Researcher: The target is a putative esterase from Bifidobacteriaceae: MMIGVEPIAFHVDGGTRGPLTLRGTKYLPEHFDEHGKAPVALLFHGFGGNRIDFSGFMVQMARELAERGLVAVTYDRAGHGESDGSFYDTTVTGDVSDALQVAEAVRNLPGCDPDNLHLAGLSLGAVIATWTAPRLAVQPRSIALCSIAASYADEIRGGHLQGCSLSMLDDLGYFDFMGVAMGRAMIDDATASDPYAQAWGFVGRAKFVHGTKDFIPIEYARRYRDVYGERMDLLEIKGGDHGFGNVEHRRIVMQGVGEFISSQAI

The starting nanobody, numbered sequentially along its chain, is: QLQLVESGGGLVQAGGSLRLSCTASGSTYSMGWFRQGPGKEREFVASIYISSGTIYYADSVKGRFTISRDNAKNTLYLQMNSLKSEDTAVYYCAAQYYVSKDRIRLHWGKGTRVTVSS

Modelled complex:
């Protein structure tokens, strides 16, 4: 299969962060018709990551969806990868505000059906997908949520993020995430938010995928049953870690997400 | 189609109390309250999932607001105590409701205005 791969940029109003250009990649199915009405998926990467991240996880998912006839779009969130903004200012609320604008641009791309939008996310990107979905005037038909990091608020309240102490904020004036500085805005945003409360209002179907050896307890995914009820499916990957760092696990994840989104796109 | 009838908005002094009501014309999966203050975006206030009874509150209203439901009347309430000027907003009721056994839709009420004076 010959998947088209093209750069794309999104110009968003960042509010107090000013105007931002967010850079992404558009994946086109074989035989893409720019005058057609293909289903479209928008994908969100994890905390501190980029549109390629975890060893090509985002790329693998985008290609899986494109092989199934969807237009798939990845982008670097503000302050990540090649996009404008500062990681220092990153918040989930800000990321959702940007995602709403990107989703509207994506659904209106040439050759896309604006009523056939799907969202997918990995880790913190899955949280962003759950908040973004109910806030769109025309909601996505489905969302797919891998290794959802709904624990992030509890971690931050406990003084940690990704297993690292937040005490360095007091000492250094920033949280050092693998060489990139994060500020207090994320802390304030997280402590004011309940990820499950913020997911209210989505009416489509949701598929969760979670590894049983993920450092994020699978119970954080299971609690979304309170939000979605019978509209939720959960695929548990026995022995799977946070990024599904095993060839067999990755195949199961990509097939599971691909089949689910394709079934909702019909 | 689901109908939502909101009531209970008005003018109240800071420190006072007010109770909002929202009556649904049929069965709902969940109901919630949202608000939009002057020059602000609409924000989540509180929600309830009907079958499980699970309730969520925005951090800014915890301990001051109580959501509840009269199942016999299909009516959602928001009891607002210790009101502050920053609670001034149009309050919207919203419901997720069944259109079939496996499908739900979302409906928004028209809103009811709450003004908290100093």
């Amino acid at each position: 299969m010959m998947i088209g791969v093209e750069p794309i940029a999104f110009h968003v109003d960042g509010g107090t962060r000013g105007p931002l250009t967010l850079r992404g990649t558009k994946y086109l199915p074989e035989h893409f018709d720019e005058h057609g009405k293909a289903p479209v998926a928008l994908l969100f990467h994890g905390f501190g990551g980029n549109r390629i991240d975890f060893s090509g996880f985002m790329v693998q998912m985008a290609r899986e969806l494109a092989e199934r006839g969807l237009v798939a779009v990845t982008y670097d969130r503000a302050g990540h990868g090649e996009s404008d903004g500062s990681f220092y200012d990153t918040t989930v609320t800000g990321d959702v505000s940007d995602a709403l604008q990107v989703a509207e641009a994506v659904r209106n791309l040439p050759g896309c059906d604006p009523d056939n939008l799907h969202l997918a996310g990995l880790s913190l990107g899955a949280v962003i997908a759950t908040w973004t979905a109910p806030r769109l005037a025309v909601q996505p038909r489905s969302i797919a949520l891998c290794s959802i990091a709904a624990s992030y608020a509890d971690e931050i309240r406990g003084g940690h993020l990704q297993g690292c102490s937040l005490s360095m904020l007091d000492d250094l004036g920033y949280f050092d995430f693998m060489g990139v500085a994060m500020g207090r805005a994320m802390i304030d945003d997280a402590t004011a938010s309940d990820p499950y409360a913020q997911a209210w209002g989505f009416v489509g179907r949701a598929k969760f995928v979670h590894g049983t050896k993920d450092f994020i307890p699978i119970e954080y995914a299971r609690r979304y049953r309170d939000v979605y009820g019978e509209r939720m499916d959960l695929l548990e990957i026995k022995g799977g870690d946070h990024g599904f760092g095993n060839v067999e696990h990755r195949r199961i994840v990509m097939q599971g997400v691909g089949e689910f989104i394709s079934s909702q796109a019909i | 189609q689901l109908q939502l009838v909101e009531s209970g908005g008005g003018l109240v002094q800071a420190g006072g109390s007010l109770r909002l009501s929202c009556t649904a014309s049929g069965s709902t999966y969940s109901m919630g309250w949202f608000r939009q203050g002057p020059g602000k975006e609409r924000e989540f206030v509180a929600s309830i999932y009907i079958s499980s009874g699970t309730i969520y509150y925005a951090d800014s209203v915890k301990g001051r607001f109580t959501i509840s439901r009269d199942n016999a009347k299909n009516t959602l309430y928001l009891q607002m105590n210790s009101l502050k000027s920053e609670d001034t907003a149009v309050y919207y009721c919203a419901a997720q409701y069944y259109v079939s056994k496996d499908r739900i839709r979302l409906h928004w009420g028209k809103g009811t205005r709450v003004t908290v004076s100093s």

Modeller: All structures and binding outcomes here are computed predictions, not measurements.

Researcher: The first trial is D102Y. The binder's D102 sits near another negative charge, target E230. What happens?

Modeller: The modelled interaction gets weaker, so the starting sequence remains the working design. Y102 rests against E230, while binder Y29 moves a backbone hydrogen bond from target V227 to D226. Any relief of repulsion may be outweighed by the cost of fitting a bulky ring.

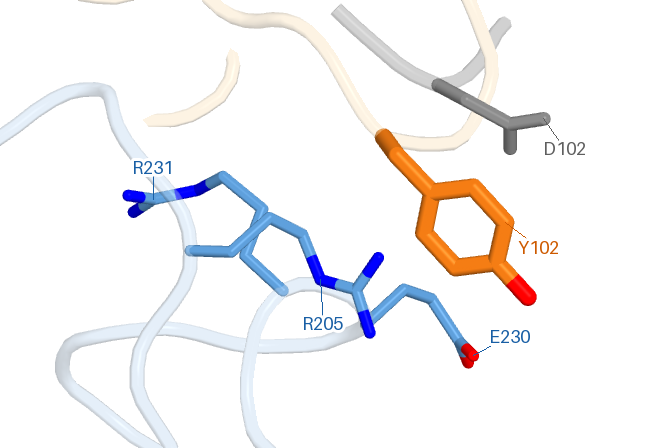
D102Y near target R205, E230 and R231, with the old side chain gray, the new one orange and target residues blue. Dashes in these pictures mark polar contacts in a single prediction; the discussion ignores those that don't recur across predictions.

Researcher: Binder Y29 hydrogen-bonds to the backbone of target V227 and G229. What does Y29F do?

Modeller: It weakens the modelled interaction greatly, leaving no reliable placement for the binder. Phenylalanine lacks only the hydroxyl, which suggests that this group helps anchor the tyrosine.

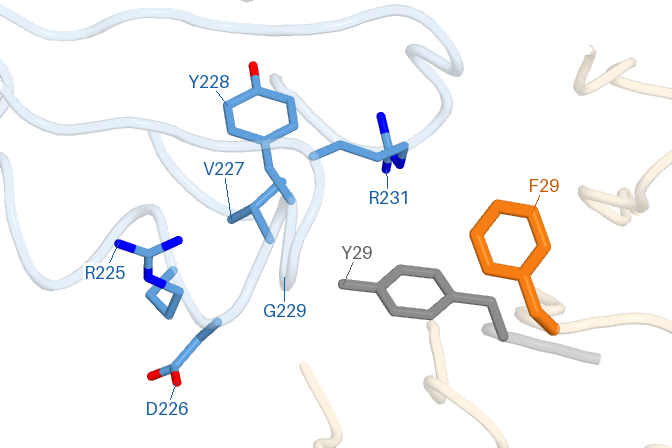
Y29F beside target R225 to G229 and R231.

Researcher: And I104V, where the binder's isoleucine lies against target V203 and R231?

Modeller: Predicted strength is about the same, and the mutation is not kept. Valine reaches both partners, so the missing carbon seems dispensable. Binder Y29 adds contacts with target D226, V227 and G229, to no evident benefit.

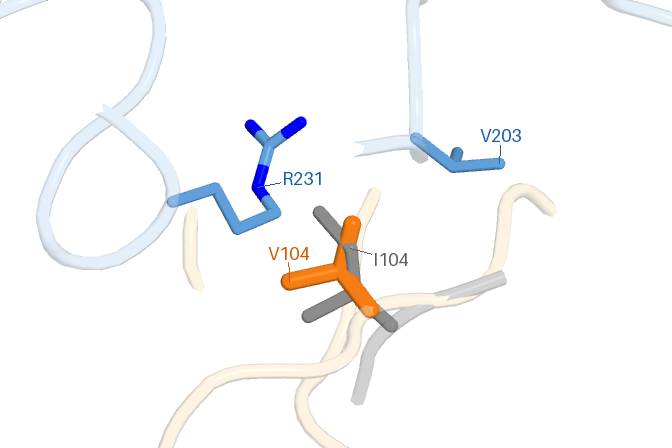
I104V with target V203 and R231.

Researcher: Binder Y56 lies across target D194, Y196 and A197. How does Y56I fare?

Modeller: The modelled interaction becomes much weaker, and the binding geometry is uncertain. A short, branched side chain probably cannot cover this patch as the flat ring does.

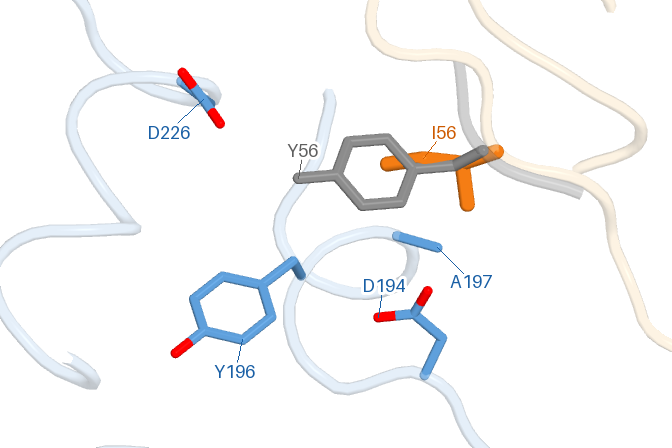
Y56I with target D194, Y196, A197 and D226.

Researcher: Y29M/Q96I changes both the tyrosine bonded to target V227 and G229 and the glutamine that touches target W200 and G201 and hydrogen-bonds to F202's backbone. What follows?

Modeller: A far weaker modelled interaction. M29 only grazes target R231, and I96 contacts W200, G201 and V203 without the hydrogen bond. Binder T54 gains contact with target D226, but binder Y49 loses W200 and V227, and Y56 loses D194. The interface may shift without its anchor at 29, though the two effects cannot be separated.

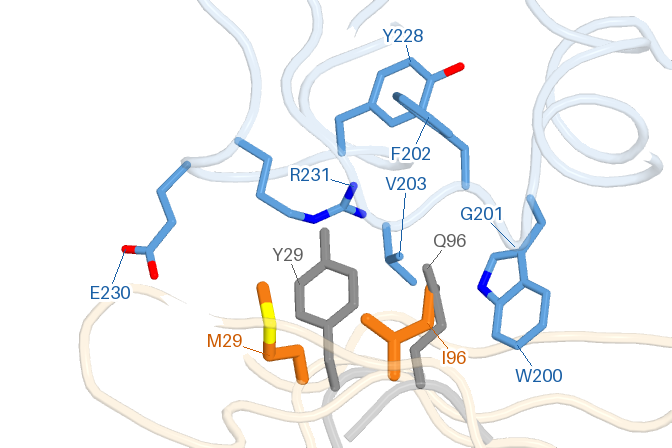
Y29M/Q96I with target W200 to V203, Y228, E230 and R231.

Researcher: Binder A94 sits against target W200. What about A94W?

Modeller: The modelled interaction weakens sharply, and no dependable complex emerges. Alanine likely leaves room for the target's tryptophan, which a second large ring would crowd.

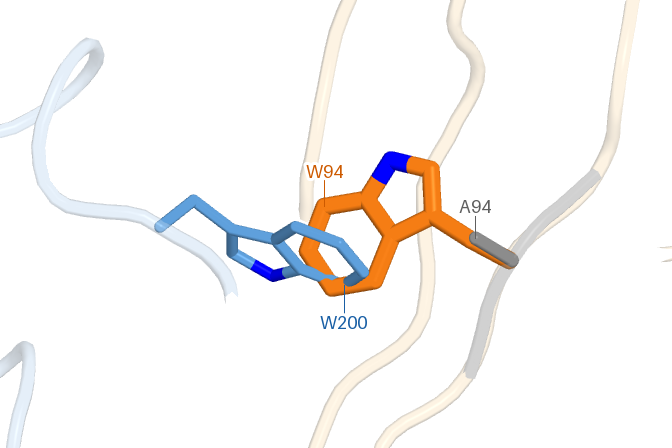
A94W laid onto the earlier design's pose, beside target W200.

Researcher: I104V/R105K combines the valine swap beside target V203 and R231 with a change to an arginine that only brushes V203. Does it matter?

Modeller: The modelled interaction is essentially unchanged, and neither mutation is carried forward. Contacts match those of I104V alone, and K105 stays peripheral, so either positive side chain seems to serve.

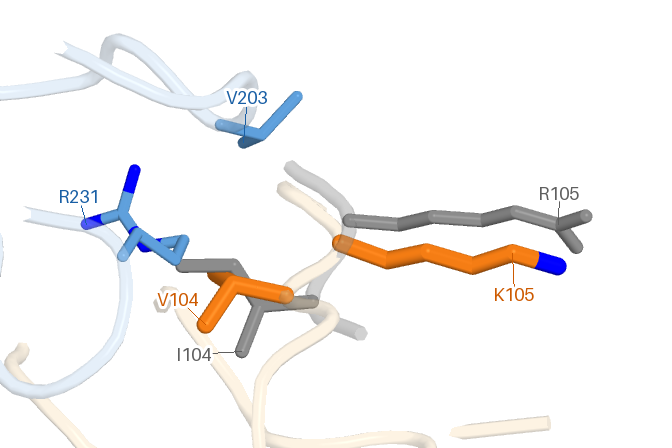
I104V/R105K with target V203 and R231.

Researcher: Binder M31 hardly reaches target W200. What comes of M31L?

Modeller: Predicted binding holds level, and the working design keeps methionine. Leucine makes equally marginal contact, which probably explains why this hydrophobic exchange matters so little.

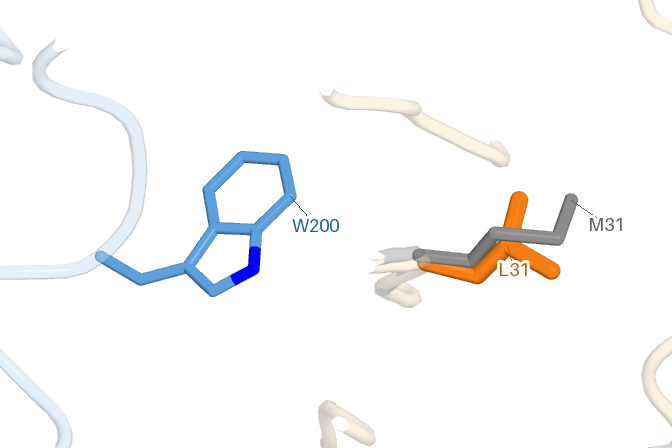
M31L near target W200.

Researcher: What about Y29W, replacing the tyrosine that bonds to the target backbone at V227 and G229?

Modeller: The modelled interaction gets stronger, and this becomes the working design. W29 hydrogen-bonds to V227's backbone and lies against G229. Unlike phenylalanine or methionine, tryptophan offers both a side-chain hydrogen-bond donor and a broader ring surface, and either could help.

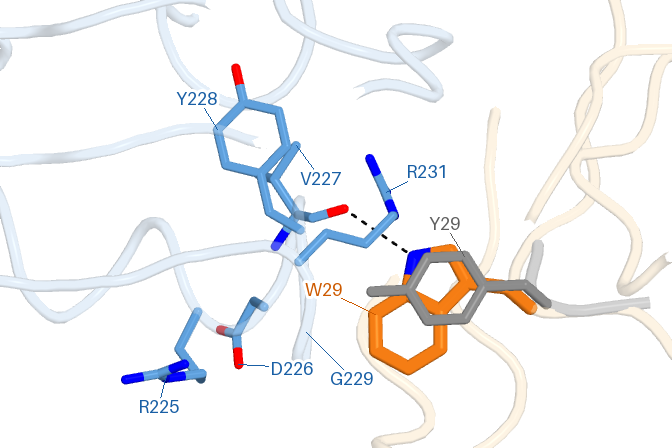
Y29W beside target R225 to G229 and R231.

Researcher: On that background comes T54K/R105F. Binder T54 skims target D226, and R105 skims target V203. What is the result?

Modeller: A weaker modelled interaction, so both are dropped. The new side chains remain at the fringe, and K54 forms no salt bridge with D226. The contacts do not explain the decline.

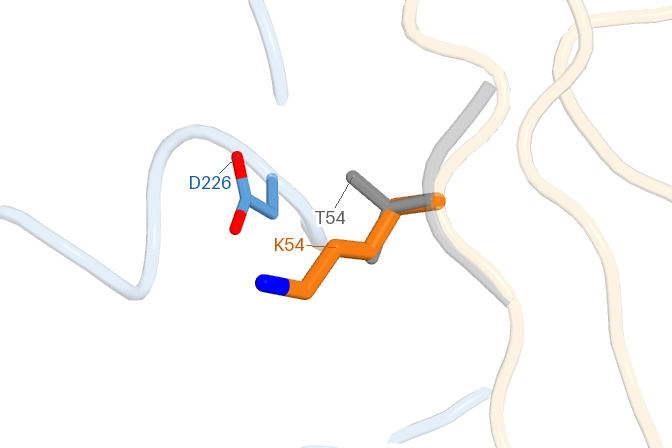
T54K near target D226.

Researcher: M31I/Y49H alters the methionine at the edge of target W200 and the tyrosine pressed against target W200, D226 and V227. How does it compare?

Modeller: The modelled interaction is much weaker, with no trustworthy binding arrangement. The smaller, more polar histidine may cover that patch poorly, but a branched isoleucine at 31 could also contribute.

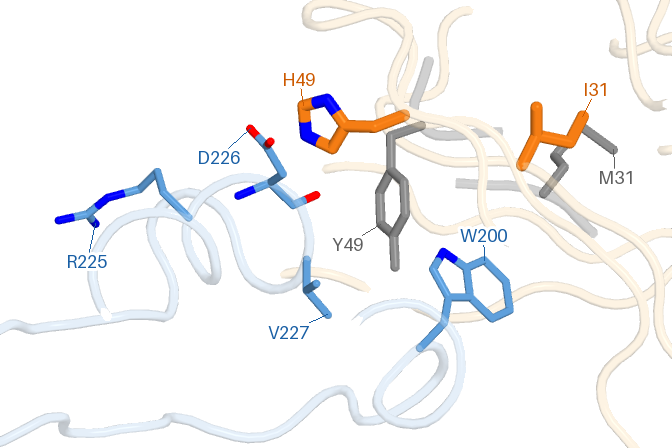
M31I/Y49H with target W200, R225, D226 and V227.

Researcher: And Y49W/I104M? Binder Y49 meets target W200, D226 and V227, while I104 meets target V203 and R231.

Modeller: This pair greatly weakens the modelled interaction. Both positions keep their partners, and W49 adds backbone hydrogen bonds to D226 and V227, while binder W29 loses its bond to V227. The two binder tryptophans may compete for space, but the contacts hardly account for so large a drop, and M104 may share responsibility.

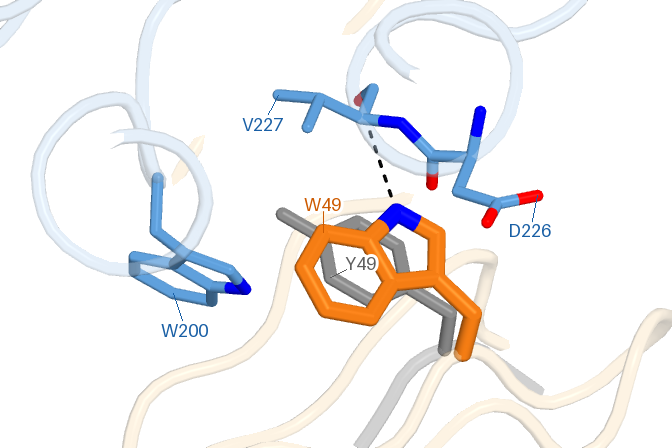
Y49W with target W200, D226 and V227.

Researcher: What does Y49N do alone, replacing that same ring against target W200, D226 and V227?

Modeller: The modelled interaction ends up far weaker. N49 trades the packing for a hydrogen bond to D226's backbone, and binder T54 also bonds to D226. Meanwhile, binder W29 loses its bond to V227, and binder Q96 loses target G201 and F202. The tyrosine ring seems to seat the binder in a way these polar contacts cannot.

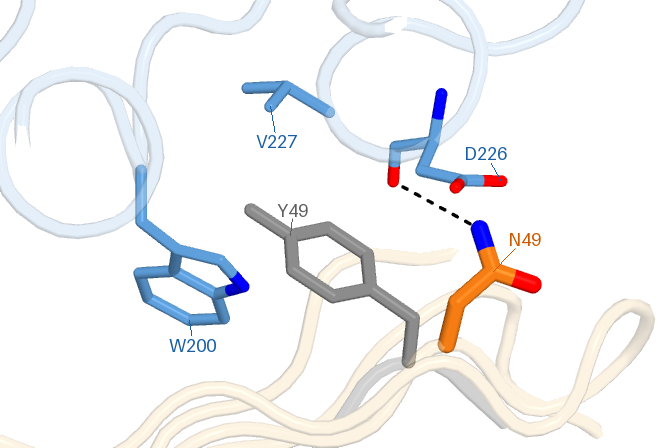
Y49N with target W200, D226 and V227.

Researcher: Consider Q96L/I104L. Binder Q96 touches target W200 and G201 and bonds to F202's backbone, while I104 rests on target V203 and R231. What changes?

Modeller: The modelled interaction strengthens, and both mutations join the working design. The leucines keep those packing partners, although the bond to F202 disappears, as does binder W29's bond to target V227. A better hydrophobic fit may compensate, but neither leucine can be credited alone.

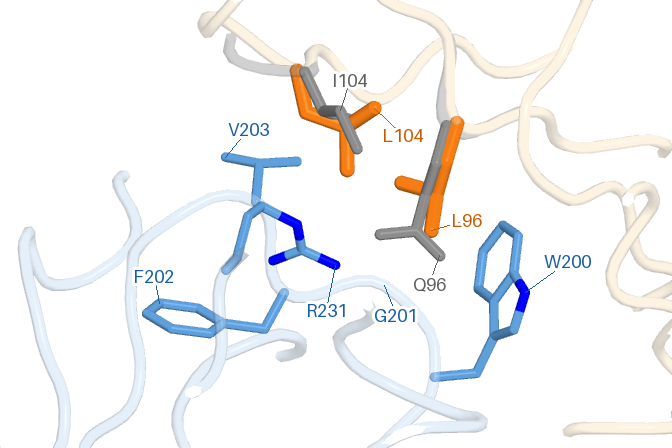
Q96L/I104L with target W200 to V203 and R231.

Researcher: Which design is best overall?

Modeller: Y29W/Q96L/I104L, with a confidently predicted interface and a much stronger modelled interaction than the start: QLQLVESGGGLVQAGGSLRLSCTASGSTWSMGWFRQGPGKEREFVASIYISSGTIYYADSVKGRFTISRDNAKNTLYLQMNSLKSEDTAVYYCAALYYVSKDRLRLHWGKGTRVTVSS

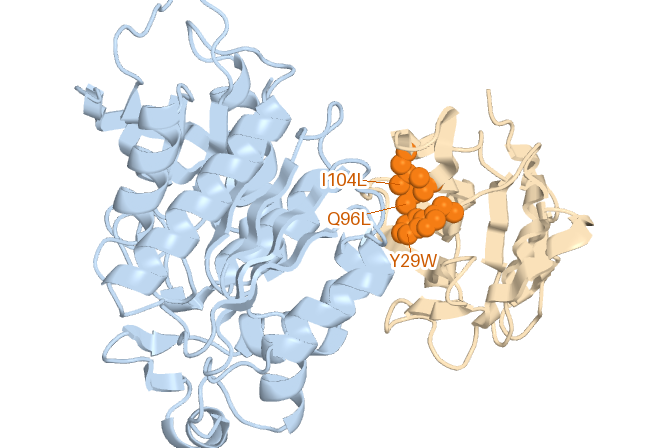
The final complex, with the target pale blue, the binder pale orange and the Y29W/Q96L/I104L side chains as orange spheres.

Researcher: What does this target want from a binder?

Modeller: The predictions favor a mostly hydrophobic cradle for target W200, made of binder F34, Y49, L96, L106 and a small A94, with a hydrogen bond from S30. They favor tryptophan at binder position 29 against target V227 to G229, and tyrosine at 56 across target D194, Y196 and A197. At binder 104, an aliphatic side chain suits target V203 and R231, with leucine favored alongside L96. Binder F44 also contacts target A197, and binder D59 forms a salt bridge with target R157, though no trial tests either.

The predictions argue against a bulky ring at binder position 94 or 102, phenylalanine at 29, and giving up the tyrosines at 49 and 56. Extra hydrogen bonds alone are a poor guide here, since the best design gives some up while keeping its packing.